Q: The target is a bacterial cupin domain protein: MSNRPQPTFQIVDFAEIPGVPCPCGIARRGFGEVSDYPATLHLTEISTEARTHYHKRLTETYYILECGDDAALQLDEQVVPLKPGMAILIPPGVRHRAIGKMRILNFVIPKFDPADEWFDDVS

The starting minibinder is: GRFSEAERRRLLRQLEDAERQLERRKRRSRRGGSESEEAEIAFLDYLLDEIYELIEEGNDREAQAYLRRMRKYLQ

The two are predicted to dock like this:
Amino acid sequence: MSNRPQPTFQIVDFAEIPGVPCPCGIARRGFGEVSDYPATLHLTEISTEARTHYHKRLTETYYILECGDDAALQLDEQVVPLKPGMAILIPPGVRHRAIGKMRILNFVIPKFDPADEWFDDVS
Amino acid sequence: GRFSEAERRRLLRQLEDAERQLERRKRRSRRGGSESEEAEIAFLDYLLDEIYELIEEGNDREAQAYLRRMRKYLQ
Repeated sequence: MSNRPQPTFQIVDFAEIPGVPCPCGIARRGFGEVSDYPATLHLTEISTEARTHYHKRLTETYYILECGDDAALQLDEQVVPLKPGMAILIPPGVRHRAIGKMRILNFVIPKFDPADEWFDDVS
Repeated sequence: GRFSEAERRRLLRQLEDAERQLERRKRRSRRGGSESEEAEIAFLDYLLDEIYELIEEGNDREAQAYLRRMRKYLQ
């Protein structure tokens, strides 16, 4: 007889995860259902203009996998041109907006919370 | 988690209001919305579908979290 093995690792192939709409493109989210893992990992394709937003609890870290020549990230009052290989740490409170098209890996800690997305007042 | 009956009725009333607001945005978009507006509407439709599924599964707390997010875009 065999004992059921305890999982010691988990593997995700993002190519096999169905994409879901997000405000500026398509997201594929990994490890959300792994209760002991404190974060989520997102493969995100950004293709349309985003609203400037911030988080009150979440920290995001973007790693730029691919981007267009005009891709940039607005961070508070700065606009930072992007190139593949850059990493951007976005702590809570930092207003941010993607400009142009990009494919990113987004490490989100603590786990993604759909309620933690905030906008400054709309005029 | 599952809400009390009163909490669930409040959730459903808020959801109905959000649906009406989304329909108004859809009508405006058909009259000349931008690509960004159309993308937001597609995202909001997705959230609405997820909210209904979560409610059917008894996941009222999670449904409320998604609804709060949806409502921020509708404001």

A: Every structure and effect described here comes from a computer prediction, not a measurement.

Q: What does Glu40His do in the binder's second helix?

A: It is predicted to be damaging. Glu40 forms a salt bridge with target Arg51, which a mostly neutral histidine probably cannot replace. The mutant has no reliable modelled placement, so the starting design remains the parent, the one each mutation is made in and compared with.

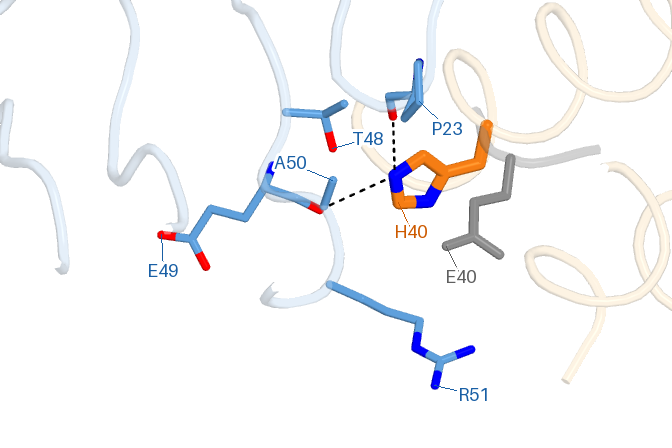
Glu40His is shown with the old side chain gray, the new one orange and target residues, including Arg51, blue. Here and below, any dashes link polar atoms that lie close in one sampled model; the description keeps to bonds found in a majority of the models.

Q: And Tyr73Phe, in the third helix?

A: This is also predicted to be damaging. Tyr73 rests against target Pro23, Arg51, Glu117 and Phe119, and hydrogen-bonds to Glu117. Phenylalanine lacks only the hydroxyl, which suggests that this bond matters, although the mutant's own contacts are uncertain.

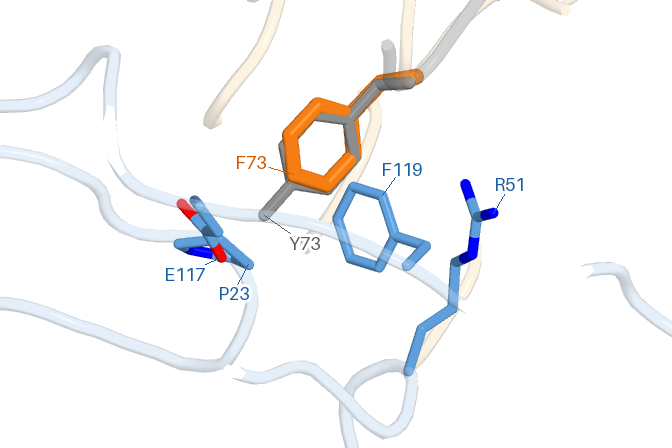
Tyr73Phe appears with target Pro23, Arg51, Glu117 and Phe119.

Q: How does Phe43Glu fare in the second helix?

A: The prediction is that it is severely damaging. Phe43 lies against the target loop at Pro21, Cys22 and Pro23. The mutant cannot be placed with confidence, but a charged carboxylate is likely a poor match for that largely nonpolar surface.

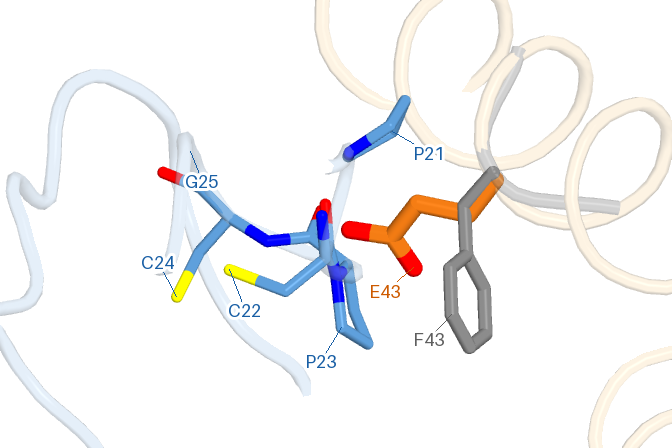
Phe43Glu is overlaid on the parent's pose beside target Pro21 through Gly25.

Q: What about Arg68Ile in the third helix?

A: It is predicted to be advantageous, and this mutant becomes the parent. Arg68 has no consistent partner, whereas isoleucine sits against target Ala115. Binder Ala65 also gains contact with target Pro114, so a compact hydrophobic side chain may help the helix settle against this loop.

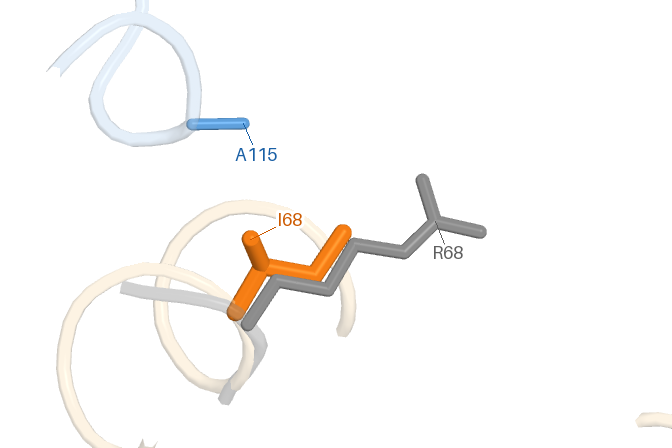
Arg68Ile is drawn beside target Ala115.

Q: What happens with Glu40Trp?

A: Tryptophan is predicted to be highly damaging here. It cannot make the glutamate's salt bridge to target Arg51, and its bulk may be hard to accommodate. No dependable arrangement emerges to show where the ring goes.

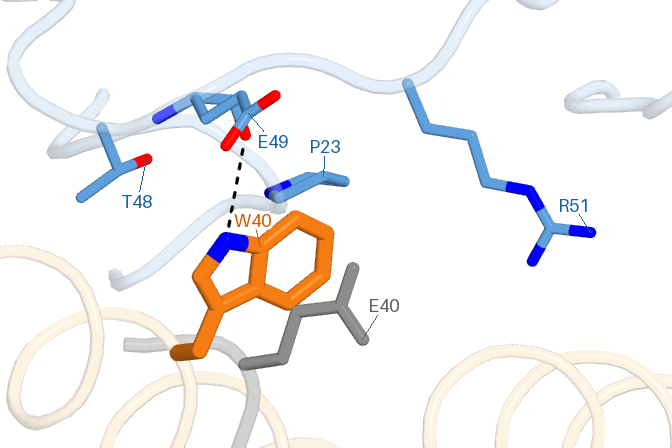
Glu40Trp appears with target Pro23, Thr48, Glu49 and Arg51.

Q: And Lys72Arg, in the third helix?

A: This mutation is predicted to be advantageous and joins Arg68Ile in the parent. Both side chains hydrogen-bond to the target backbone at Ala115 and Glu117 and lie against Trp118 and Phe119. The unchanged contacts do not explain the gain, though arginine's flat guanidinium group may offer better bonding geometry.

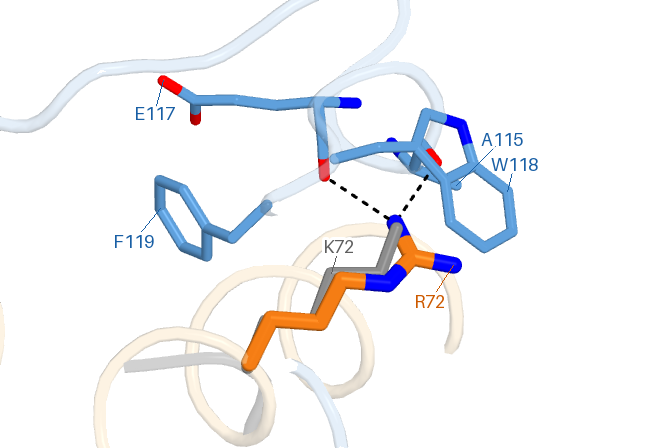
Lys72Arg is shown among target Ala115, Glu117, Trp118 and Phe119.

Q: What does Ala42Ile do in the second helix?

A: It is predicted to be tolerated, with no clear gain, so alanine stays. Ala42 only grazes target Pro21, while isoleucine makes fuller contact. However, binder Ser36 loses a hydrogen bond to the backbone of target Glu49, and the two changes may cancel.

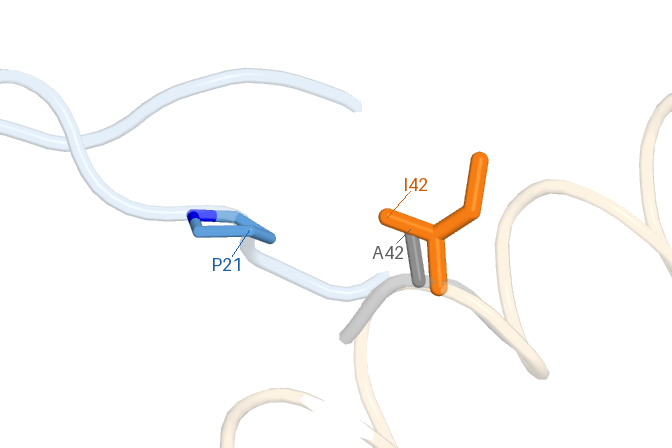
Ala42Ile is drawn next to target Pro21.

Q: How about Ala65Phe in the third helix?

A: That mutation is predicted to be severely damaging. Alanine fits against target Pro114, yet the much larger phenylalanine merely brushes Pro114 and Ala115. The likely reading is that this spot has room for a methyl group but not a ring.

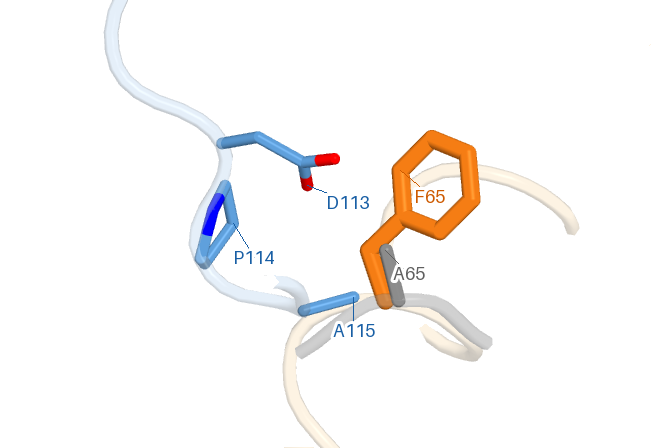
Ala65Phe appears with target Asp113, Pro114 and Ala115.

Q: What comes of Arg72Met?

A: A strongly damaging effect is predicted. Methionine still lies against target Trp118 and Phe119, but its side chain cannot donate hydrogen bonds to the backbone of Ala115 and Glu117. Covering the aromatic rings alone seems insufficient.

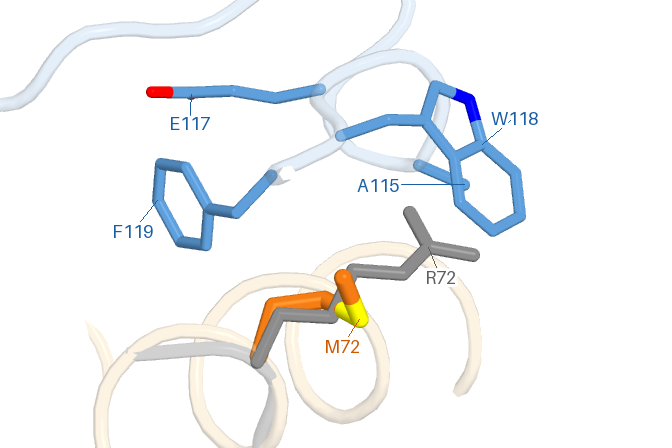
Arg72Met is shown with target Ala115, Glu117, Trp118 and Phe119.

Q: And Ala39Gln, in the second helix?

A: Glutamine is predicted to be advantageous and is carried forward. Alanine touches only target Thr48. Glutamine keeps that contact, reaches target Cys24 and Gly25, and hydrogen-bonds to the backbone of Cys22 and Gly25. Its length and amide tip appear to suit the loop's exposed backbone.

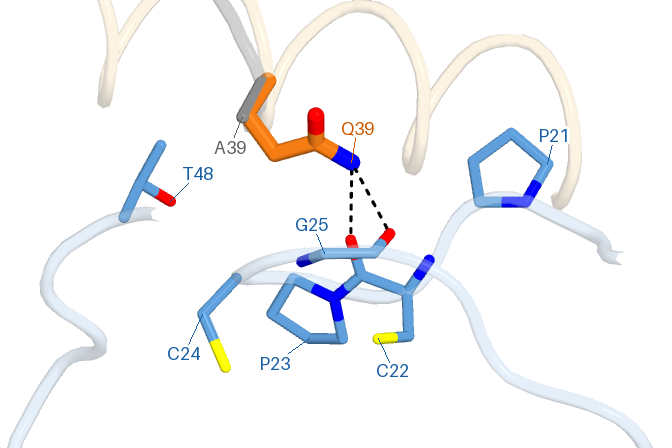
Ala39Gln is drawn with target Pro21 through Gly25 and Thr48.

Q: What is the effect of Arg69Ser in the third helix?

A: It is predicted to be very damaging. Arg69 leans on target Phe112 and Pro114 and forms a salt bridge with Glu117. Serine retains only the Pro114 contact, so the loss of both reach and charge probably accounts for the drop.

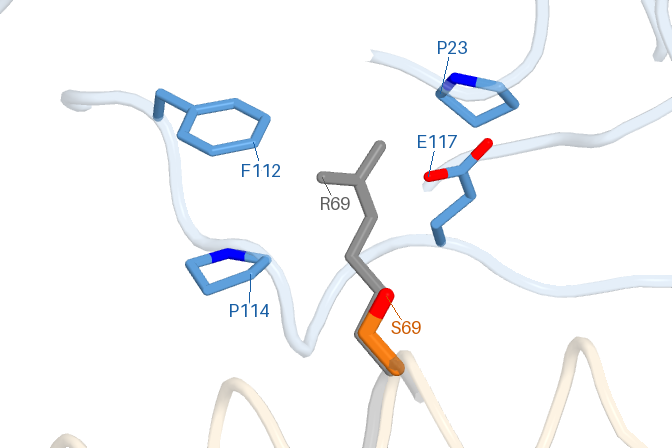
Arg69Ser appears with target Pro23, Phe112, Pro114 and Glu117.

Q: And Arg69Glu, at the same position?

A: This too is predicted to be severely damaging. An acid replaces the positive partner of target Glu117, plausibly turning attraction into repulsion. The mutant's placement is too uncertain to confirm that.

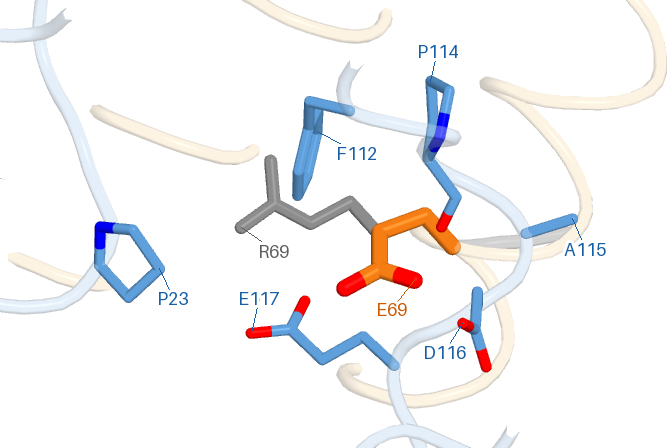
Arg69Glu is superimposed on the parent's pose near target Phe112, Pro114 and Glu117.

Q: How does Glu40Asn turn out?

A: Asparagine is predicted to be damaging. It makes no salt bridge with target Arg51 and only skims Pro23. Binder Tyr73 also loses its packing and backbone hydrogen bond with Arg51. A potentially repulsive approach between binder Arg25 and that arginine disappears, but apparently does not compensate.

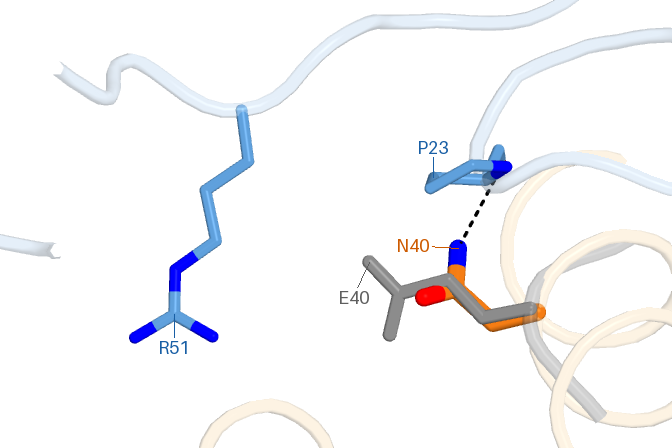
Glu40Asn is shown beside target Pro23 and Arg51.

Q: What about Gln39Phe?

A: The swap is predicted to be damaging. Phenylalanine keeps the contacts with target Cys24, Gly25 and Thr48 and adds Ser47, but gives up the hydrogen bonds to the loop's backbone. Those bonds seem worth more than the added packing.

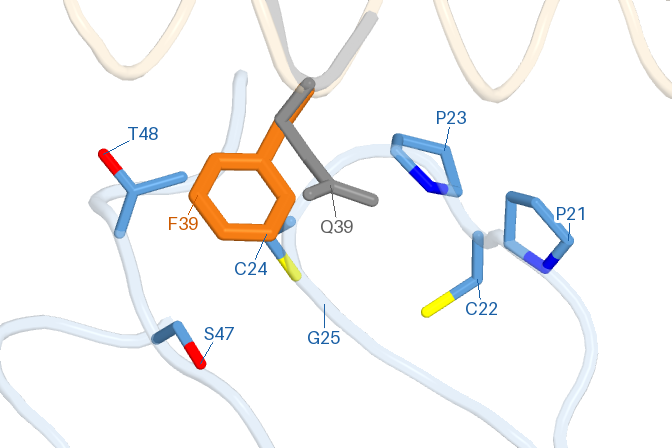
Gln39Phe is drawn with target Pro21 through Gly25, Ser47 and Thr48.

Q: What does Arg69Lys do?

A: It is predicted to be damaging, though less so than serine or glutamate. Lysine preserves the salt bridge to target Glu117 and the contact with Pro114, but not the one with Phe112. Charge therefore seems to supply only part of arginine's contribution.

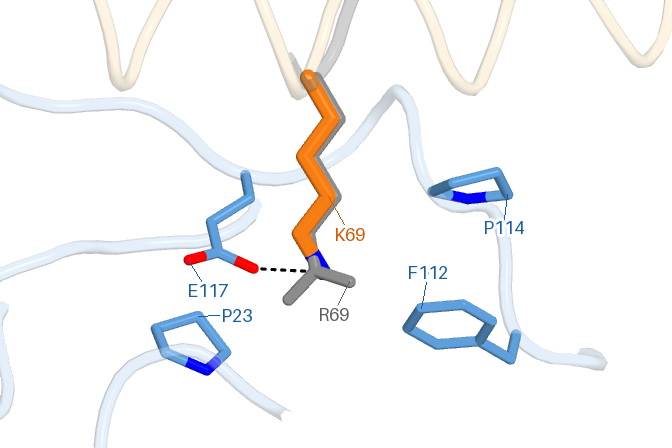
Arg69Lys appears among target Pro23, Phe112, Pro114 and Glu117.

Q: And Arg10Glu, in the first helix?

A: The reversal of charge is predicted to be neutral, and the parent is unchanged. Neither residue makes lasting contact with the target, which probably explains the indifference.

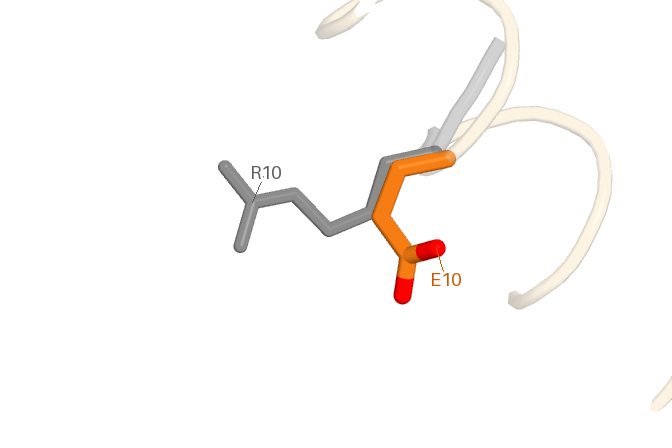
Arg10Glu is shown with no target residue close enough to draw.

Q: What happens with Phe43Asn?

A: It is predicted to be highly damaging. The ring that covers target Pro21, Cys22 and Pro23 is gone, and no trustworthy pose results. Since neutral asparagine and charged glutamate both fare so poorly, losing the large nonpolar surface is the likely common cause.

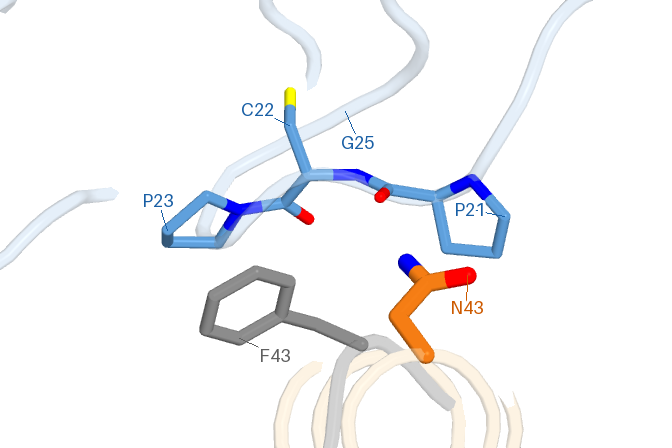
Phe43Asn is laid over the parent's pose beside target Pro21, Cys22, Pro23 and Gly25.

Q: How about Arg71Met in the third helix?

A: Methionine is predicted to be tolerated, without benefit, and is not kept. Although it neighbours binder Arg72, position 71 does not steadily engage the target with either side chain.

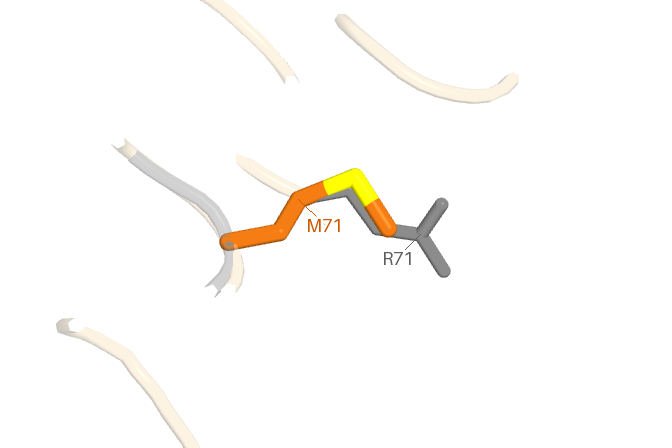
Arg71Met appears with no target residue near enough to include.

Q: And Ala42Gly?

A: It is predicted to make little difference, so alanine remains. Both residues only graze target Pro21, suggesting that the methyl group adds little to the interface.

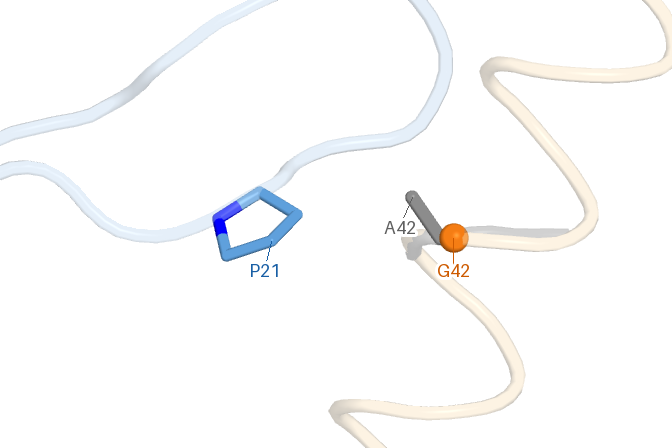
Ala42Gly is drawn beside target Pro21.

Q: Which design comes out best overall?

A: The one carrying Ala39Gln, Arg68Ile and Lys72Arg. It is predicted to be far better than the start, and its interface is modelled with confidence.

Its sequence is: GRFSEAERRRLLRQLEDAERQLERRKRRSRRGGSESEEQEIAFLDYLLDEIYELIEEGNDREAQAYLIRMRRYLQ

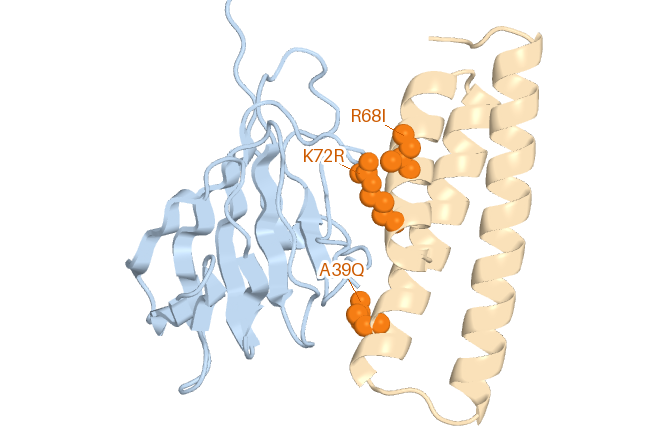
The whole final complex shows the target in pale blue, the binder in pale orange and the side chains that differ from the start as orange spheres.

Q: What does this target want from a binder?

A: The predictions favor two helices that meet the target's loops with a mix of nonpolar packing and specific polar bonds. On the binder's second helix, they favor aromatic Phe43 over target Pro21 to Pro23, the amide of Gln39 bonding to that loop's backbone, and acidic Glu40 opposite target Arg51.

On the third helix, they favor a group of side chains around target Glu117: Arg69 for the salt bridge, Arg72 for backbone hydrogen bonds and Tyr73 with its hydroxyl. Arginine is preferred to lysine at both 69 and 72. Nearby, small Ala65 and hydrophobic Ile68 suit target Pro114 and Ala115. Binder Glu35, Tyr46 and Tyr66 also touch the target but are untested, while positions 10, 42 and 71 accept the mutations tried.

The predictions argue against bulk at binder position 65, a polar replacement for the ring at 43, removing the charge at 40 or 69, and trading the hydrogen bonds at 39, 72 or 73 for hydrophobic contact alone.